Designing a minibinder against a Can f 2-like allergen

How does a small protein hold a surface that is greasy in one place and charged in the next? That was the problem posed by this site on the minor allergen Can f 2-like from Leporidae. It combined a leucine-rich N-terminal helix, strands bearing tyrosines and valines, and a later helix where glutamates sat beside a leucine. A binder had to cover the nonpolar side chains without stranding the charges.

The target sequence: MRVLLLTVGLALLCHRLQAQGQQASALSGSWYTGAQASNNSAFLRPGGPFRVYVDTLDIIDGNMHAVLLLREDGQCKRVSVTAFKTDVEGEFLLDFRGHSKLYVVEAEPDSFLVLYKINQYEGQTSVLAELLVREPVTQDRILARFGSICEELGLSREQILLLDHKDRCQELRTGTPETGN

The starting binder, a 74-residue miniprotein: DPAVQAVLEEFRINPVARVNFGRTLRAEFVDGEGGFSPETRARLRAIAAAALEEAGDLFLPRNRRLMREVVRQQ

The predicted pose of the binder on its target:
């Protein structure tokens, strides 16, 4: 019964994406991390374990393959990770800096993606909401929508860190020629 | 009802379940888009009634209003 009721809720999210003529593969491609929110603010500070930036997503057989950018020991690094689908639609398992359940909360595939992560790391449980956007600068309507979703998830606006003008390891982004313009 | 209590416990530990529940109620009872059986609709109403009574403070005011409306339409 519990699994059926959770499946109904998550299945409705999938049904809305299909009703909009979109599939999970529409989430593939380039993204920017526009904002992050967590109940553990120390993890989001520069160099913190959750201060990571999505470069690309690639949806293959329903699994979410991500290229992440992060600054470690003063240097930006690229890390590839995979979030594996479960039998619950929109739910994934990710092993990166701990063990996480990851949820697709809301998506406009051509504009934004909101993810929610419940993480177990070094004996602590923490949560993280992430706003991914297709453009480098987050539109006001999208940020407002993220704020509303964060409130529903039990996070406050004071917990939202906007990343548009901060270090996001932009020099390492896929598709940016190192040899220049 | 043990099944309803299991759902309320999930609402306490997983806020995405609460968000998805609110969206499910709106789709089925406001927008007419869900297409759920009468049995599933009755189950959704029972969960909404129990959530208002036992876990209402976990939901934003607009979601509590939605849940009250869903219960009253019965």
């Amino acid at each position: 019964m519990r699994v059926l009721l959770l499946t109904v809720g998550l299945a409705l999210l999938c049904h809305r994406l299909q009703a909009q003529g979109q599939q999970a593969s529409a989430l593939s491609g380039s993204w920017y991390t526009g904002a992050q929110a967590s109940n553990n603010s120390a993890f989001l500070r520069p160099g913190g374990p959750f201060r990571v930036y999505v470069d690309t997503l690639d949806i293959i057989d329903g699994n979410m393959h991500a290229v992440l950018l992060l600054r470690e020991d003063g240097q930006c690094k690229r890390v590839s990770v995979t979030a594996f689908k479960t039998d619950v639609e929109g739910e994934f398992l990710l092993d990166f800096r701990g063990h996480s359940k990851l949820y697709v909360v809301e998506a406009e595939p051509d504009s934004f993606l909101v993810l929610y992560k419940i993480n177990q790391y070094e004996g602590q449980t923490s949560v993280l909401a992430e706003l991914l956007v297709r453009e480098p600068v987050t539109q006001d309507r999208i940020l407002a929508r993220f704020g509303s979703i964060c409130e529903e998830l039990g996070l406050s606006r004071e917990q939202i860190l906007l990343l548009d003008h901060k270090d996001r390891c932009q020099e390492l982004r896929t598709g940016t020629p190192e040899t220049g313009n | 009802d043990p099944a309803v209590q299991a759902v309320l416990e999930e609402f306490r530990i997983n806020p995405v379940a609460r968000v998805n529940f609110g969206r499910t109620l709106r789709a089925e009872f406001v927008d007419g888009e869900g297409g759920f059986s009468p049995e599933t609709r009755a189950r959704l109403r029972a969960i909404a009634a129990a959530a208002l009574e036992e876990a209402g403070d976990l939901f934003l005011p607009r979601n509590r209003r939605l849940m009250r409306e869903v219960v009253r339409q019965q």

Every structure and outcome here came from a prediction model, and none was measured. At each step, a script made substitutions in the parent, meaning the best design so far.

Step 1. Arg23→Val + Phe36→Leu. The binder's Arg23, in its second helix, had formed a salt bridge with the target's Glu106 and a hydrogen bond to the Val105 backbone, despite the nearby positive charge of Arg145. Phe36, in a binder loop, had no steady contact. According to the structural model, the pair greatly decreased binding, and the parent stayed. No reliable pose emerged. Valine can make neither of arginine's polar interactions, a plausible cause, though the two substitutions were not separated.

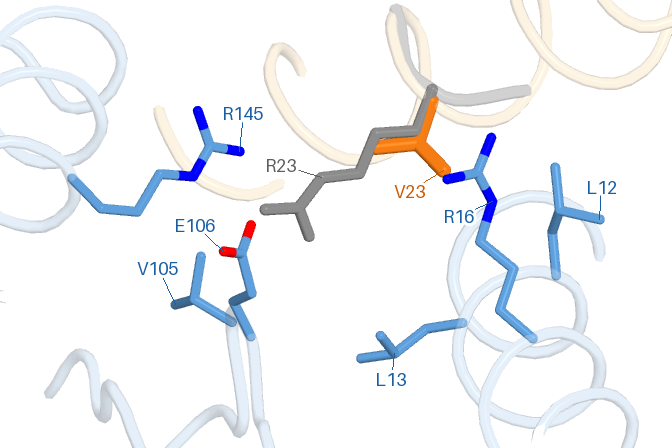
Arg23→Val laid onto the parent's pose near the target's Val105, Glu106 and Arg145, with the old side chain gray, the new one orange and target residues blue. The close-ups each come from a single predicted structure, whose polar contacts are dashed; some don't hold up in repeat predictions, and the text doesn't count them.

Step 2. Glu10→Tyr + Pro15→Trp + Arg43→Val. In the binder, Glu10 of the first helix had rested on the target's Leu6, Pro15 of the second had lain against the target's Tyr116 and Leu153, and Arg43 of the third had no lasting contact. With these applied, predicted binding was sharply reduced, and they were dropped. The model could not place the binder with confidence. Tryptophan may have been too bulky for proline's niche, but that remained a guess.

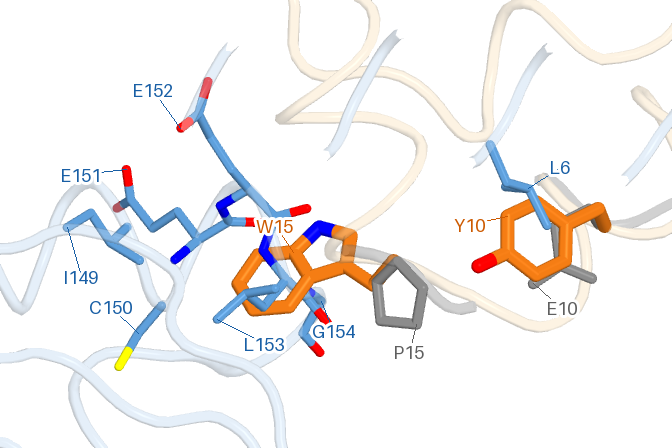
Pro15→Trp and Glu10→Tyr laid onto the parent's pose, with the target's Leu6, Glu152 and Leu153.

Step 3. Asn20→Phe + Ala27→Arg. Both lay in the binder's second helix, where Asn20 had grazed the target's Gly9 and Leu10, and Ala27 its Arg16. With this change, affinity was expected to increase, and the variant became the parent. In a shifted pose, Phe20 packed against the target's Gly9, Leu10, Leu13 and Val105, while Arg27 leaned on its Leu12. A ring probably suited that oily patch better than a small amide. The gain, which belonged to the pair, came even though the binder's Arg62 lost its bonds to the target's Ser148 and Glu152.

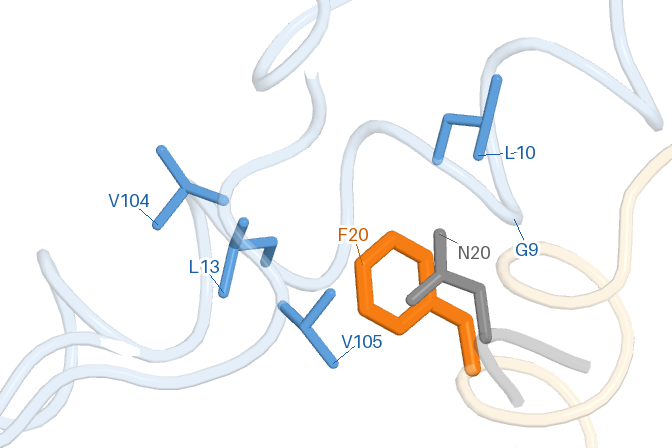
Asn20→Phe with the target's Gly9, Leu10, Leu13 and Val105.

Step 4. Val7→Ile + Ile47→Val. The binder's Val7, in the first helix, had touched the target's Leu5; Ile47, in the third, had no steady partner. The computed verdict was inconsequential, so the parent was kept. The pose moved, and neither new residue held on to the target. Moving a methyl group's worth of bulk apparently bought nothing in this setting.

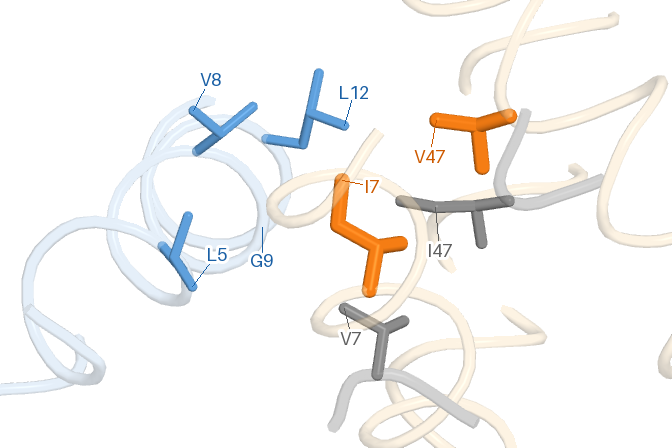
Val7→Ile and Ile47→Val, with the target's Leu5, Val8 and Leu12.

Step 5. Ala3→Glu + Leu44→Phe + Ala55→Gln. Near the binder's N-terminus, Ala3 had met the target's Met1, whereas Leu44 in the third helix and Ala55 in a loop had no regular contact. This binder was predicted to be comparable to the parent and was not retained. Glu3 reached the target's Arg2 and Leu4, Phe44 reached its Val8, and Gln55 stayed free. As the pose shifted, the binder's Phe20 left the target's Gly9, so gains and losses may have cancelled.

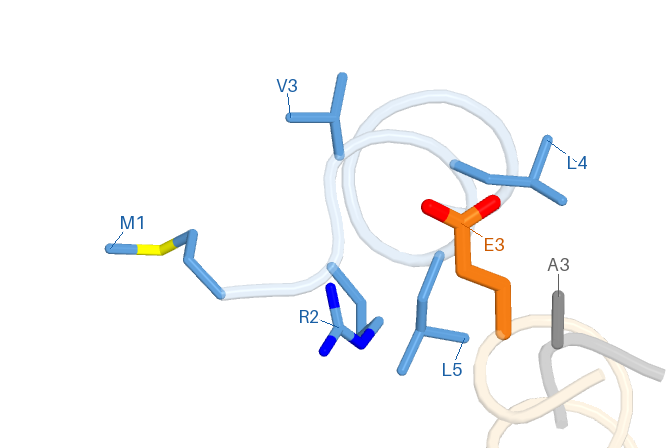
Ala3→Glu with the target's Met1, Arg2 and Leu4.

Step 6. Gly22→Val + Leu44→Phe + Ile47→Val. None of these binder residues, Gly22 in the second helix and the others in the third, had touched the target consistently. The set amounted to an upgrade in modelled binding, and all three were carried forward. Phe44 settled on the target's Leu5. In the adjusted pose, the binder's Arg62 regained its hydrogen bond to the target's Ser148, and the binder's Arg23 moved away from the like-charged target Arg16. Neither valine made steady contact. Phe44 and Val47 had each appeared in a neutral step, so Val22 or the combination may have mattered; the contacts did not say which.

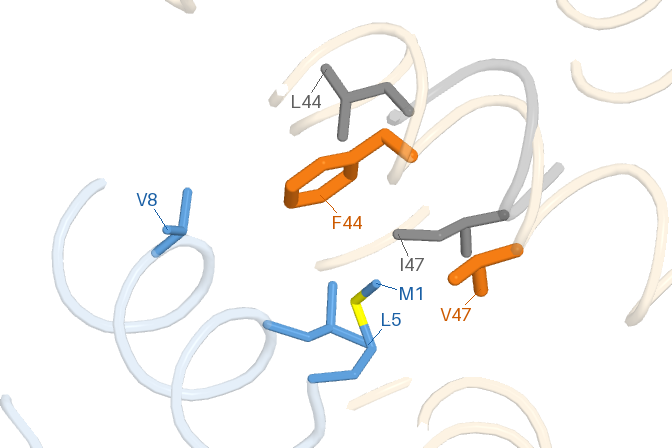
Leu44→Phe and Ile47→Val, with the target's Met1, Leu5 and Val8.

Step 7. Arg27→Ile + Leu60→His. The binder's Arg27 had by now only brushed the target's Leu12, while its loop residue Leu60 had lain across the target's Glu151 and Glu152. According to the model, the pair left binding essentially unaffected, and the parent stood. Ile27 skimmed the target's Gln18, and His60 kept only Glu151. The binder's Arg62 and Asn63 gained hydrogen bonds to the target's Ser148 backbone and Glu152, respectively, perhaps offsetting the lost packing.

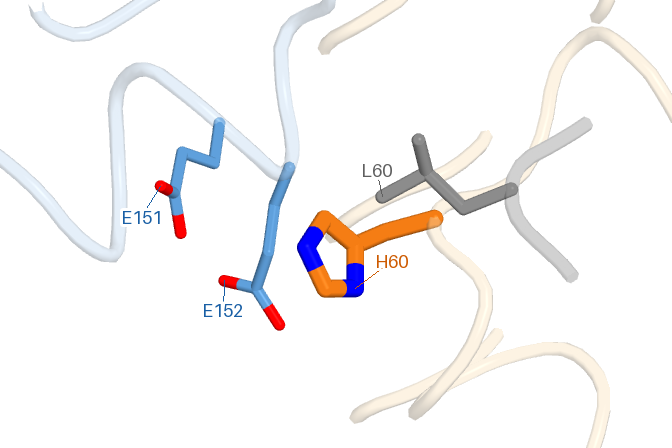
Leu60→His beside the target's Glu151 and Glu152.

Step 8. Ala6→Thr + Glu10→Asn. On the binder's first helix, Ala6 had hardly reached the target's Arg2, and Glu10 had rested on its Leu6. With both applied, predicted binding was maintained, and neither was adopted. Thr6 pressed against Arg2, while the shorter Asn10 almost lost Leu6. It looked like an even trade, and suggested that glutamate's charge was doing little here.

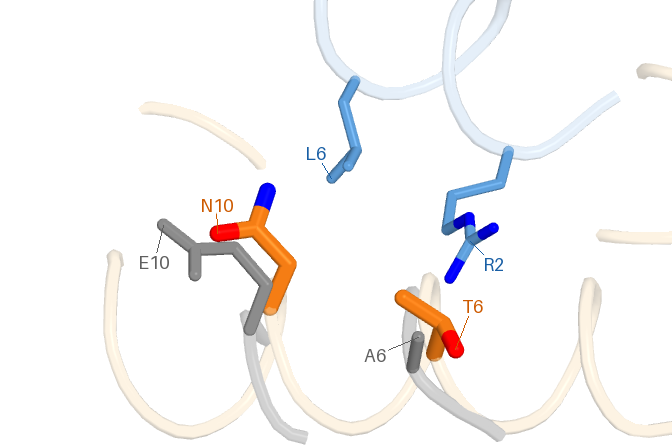
Glu10→Asn and Ala6→Thr, with the target's Arg2 and Leu6.

Step 9. Val7→Ile + Glu10→Tyr. These binder positions had contacted the target's Leu5 and Leu6, respectively. Affinity was predicted to rise, and this became the new parent. The pose changed: Ile7 packed against the target's Thr7 and Leu10, and Tyr10 against its Ala11. The binder's Phe20 also gained the target's Cys14 and Gln18, and the binder's Phe21 gained Leu10. The larger side chains seemed to favor a broader nonpolar fit along the target's N-terminal helix. Notice that Ile7 had been part of a neutral step and Tyr10 part of a heavy loss, so their value apparently depended on their company.

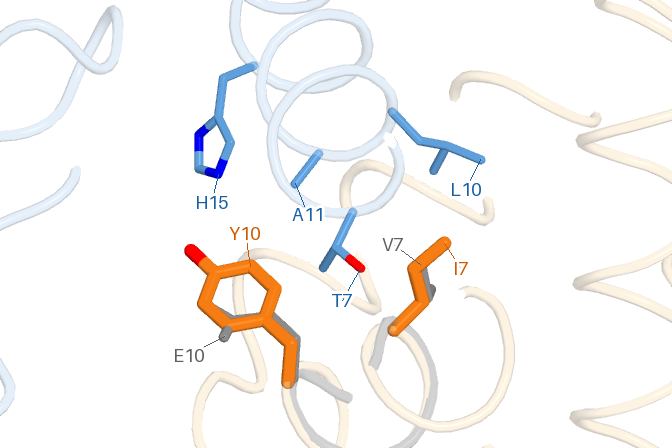
Val7→Ile and Glu10→Tyr, with the old binder laid onto the new pose beside the target's Thr7, Leu10, Ala11 and His15.

Step 10. Ala6→Gly + Tyr10→Phe. The binder's Ala6 had lightly touched the target's Thr7, and Tyr10 had covered its Ala11. The computed verdict was strongly detrimental, and the parent remained. Neither new residue kept a contact. In the displaced pose, the binder's Phe20 and Arg23 lost the target's Gln18, and the binder's Phe21 lost Leu10. Glycine may have loosened the first helix, or tyrosine's hydroxyl may have mattered, although no hydrogen bond had been seen for it.

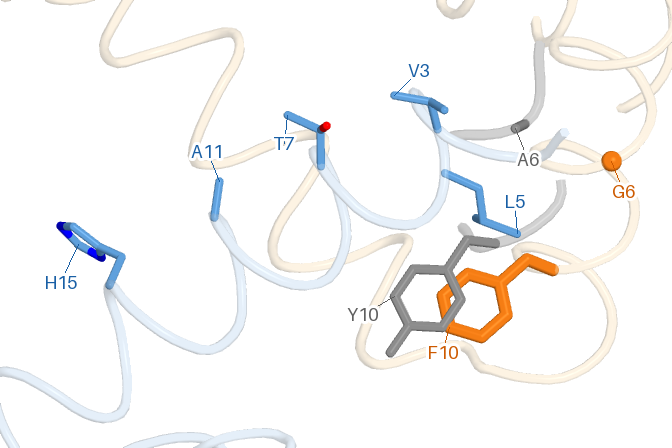
Tyr10→Phe and Ala6→Gly, with the target's Thr7, Ala11 and His15.

Step 11. Arg23→Leu + Phe44→Arg. The binder's Arg23 had bonded to the target's Gln18, Glu106 and Val105 backbone, and Phe44 had come to lie on the target's Leu10, Leu13 and Cys14. This binder was modelled as far weaker than the parent and was discarded. Leu23 only skirted its neighbors, Arg44 found no steady partner, and the binder's Tyr10 and Phe20 lost packing as the pose moved. New salt bridges from the binder's Arg62 to the target's Glu151 and Glu152 did not rescue it. Both substitutions looked mismatched: grease at a polar site, and charge at a greasy one.

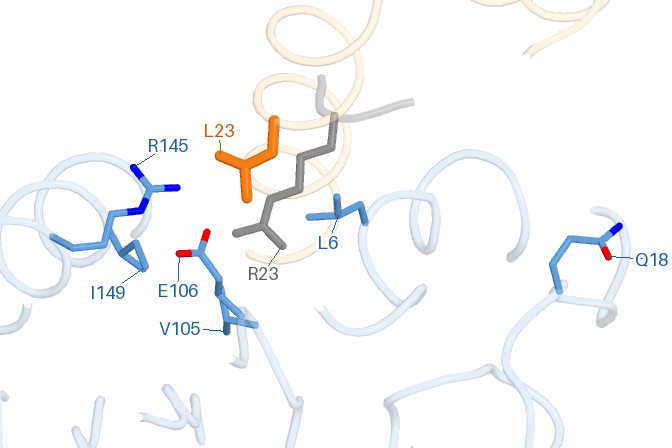
Arg23→Leu with the target's Gln18, Val105, Glu106 and Arg145.

Step 12. Ile7→Val + Phe44→Met. The binder's Ile7 had packed against the target's Thr7 and Leu10, and Phe44 against its Leu10, Leu13 and Cys14. The pair was a downgrade in predicted binding and was set aside. Both replacements lost their hold, the pose shifted, and the binder's Tyr10 and Phe20 gave up contacts too, although its Arg27 gained a hydrogen bond to the target's His15. Being nonpolar was apparently not enough; size and shape probably counted in this pose.

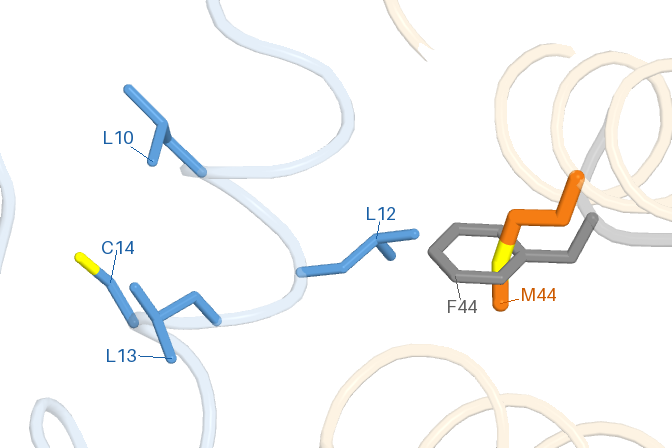
Phe44→Met with the target's Leu10, Leu13 and Cys14.

Step 13. Pro15→Ala + Arg62→Glu. The binder's Pro15 had sat against the target's Tyr116 and Leu153, and Arg62, in its fourth helix, had hydrogen-bonded to the target's Ser148. According to the model, these decreased binding, so the parent was unchanged. Ala15 preserved proline's partners, but Glu62 made no steady contact. The binder's Phe21 and Arg27 also lost the target's Leu10 and Gln20, respectively. A negative charge near the target's Glu151 and Glu152 was the likelier cause, though it was not tested alone.

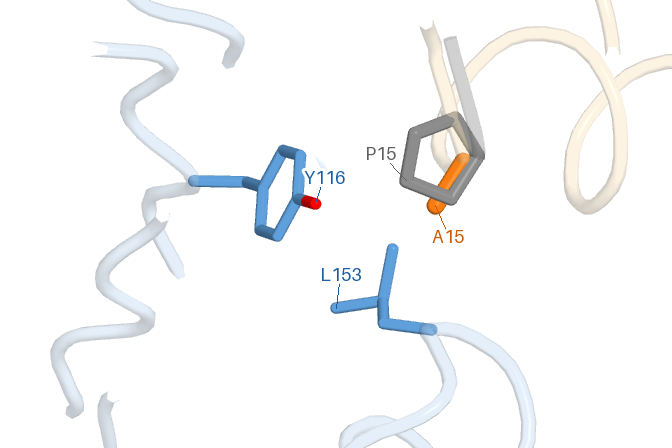
Pro15→Ala with the target's Tyr116 and Leu153.

Step 14. Val16→Met + Arg18→Met. In the binder's second helix, Val16 had nestled against the target's Tyr103 and Tyr116, while Arg18 had just reached its Glu152 and Leu153. With these applied, expected binding was greatly reduced, and both were rejected. Met16 spread onto the target's Val105 and Leu153 as well, and Met18 made no lasting contact. The pose shifted, pulling the binder's Pro15 off Tyr116 and Leu153 and breaking the hydrogen bond from the binder's Asn14 to Tyr103. The longer residue at 16 may have crowded out its neighbors despite touching more of the target.

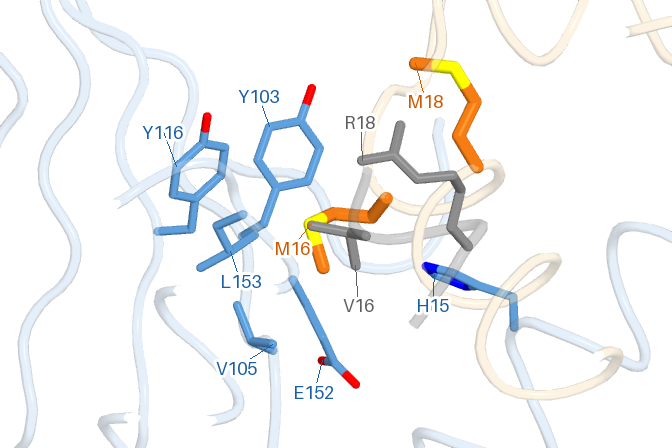
Val16→Met and Arg18→Met, with the target's Tyr103, Val105, Tyr116, Glu152 and Leu153.

Step 15. Ala3→Arg + Ile7→Phe + Phe44→Tyr. The backbone of the binder's Ala3 had hydrogen-bonded to the target's Thr7, Ile7 had met the target's Thr7 and Leu10, and Phe44 its Leu10, Leu13 and Cys14. Predicted affinity fell, and the parent was retained. Arg3 lost contact, Phe7 moved to the target's Val8 and Leu12, and Tyr44 also went to Leu12. The binder's Tyr10 and Phe20 lost earlier partners. The extra bulk probably favored a different, poorer seating on the target helix.

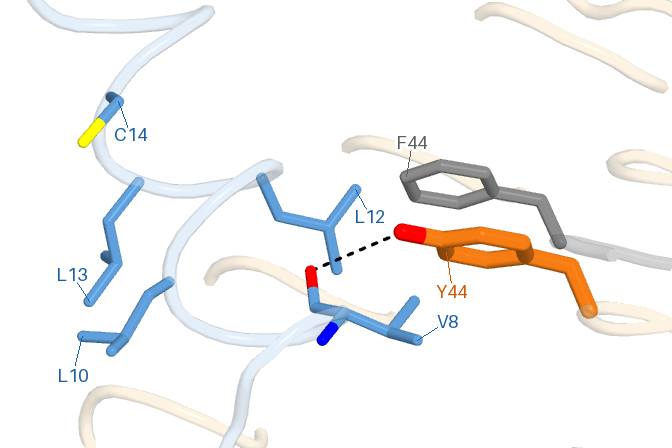
Phe44→Tyr with the target's Leu10, Leu12, Leu13 and Cys14.

The best design overall was the one from step 9, carrying Val7→Ile + Glu10→Tyr + Asn20→Phe + Gly22→Val + Ala27→Arg + Leu44→Phe + Ile47→Val. It was predicted to bind far better than the start, with a confidently modelled interface.

Its sequence: DPAVQAILEYFRINPVARVFFVRTLRREFVDGEGGFSPETRARFRAVAAAALEEAGDLFLPRNRRLMREVVRQQ

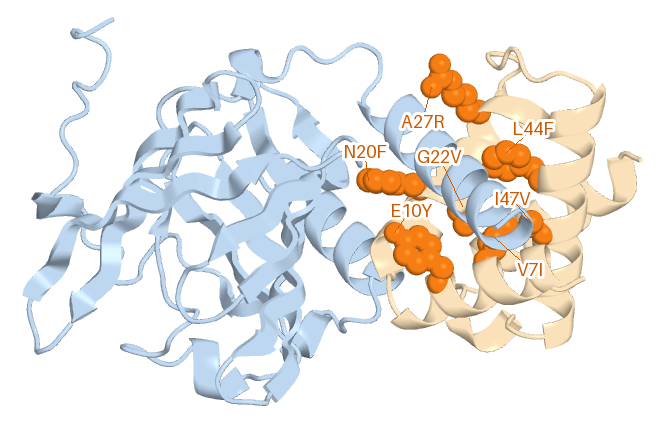
The final complex, with the target pale blue, the binder pale orange and side chains that differ from the start as orange spheres.

So what did this target want? Along its N-terminal helix, the predictions favored a well-fitted nonpolar face: the binder's Ile7, Tyr10, Phe20, Phe21, Phe36 and Phe44, with Phe20 also reaching the target's Val105. Against the target's Tyr103, Tyr116 and Leu153, they favored compact residues, the binder's Pro15, Val16 and Val19, with Asn14 supplying a hydrogen bond. At the polar spots they favored hydrogen-bond donors: the binder's Arg23 for the target's Glu106, Gln18 and Val105 backbone, and the binder's Arg62 and Asn63 for the target's Ser148 and Glu152. Binder positions 27 and 60 seemed more forgiving.

The predictions disfavored variants with an aliphatic residue at binder position 23, larger side chains at 15 or 16, an acid at 62 or glycine at 6, as well as those that altered Ile7, Tyr10 or Phe44 once these had seated together. Because substitutions always came in groups, these preferences were inferences about combinations, and each remains to be tested by experiment.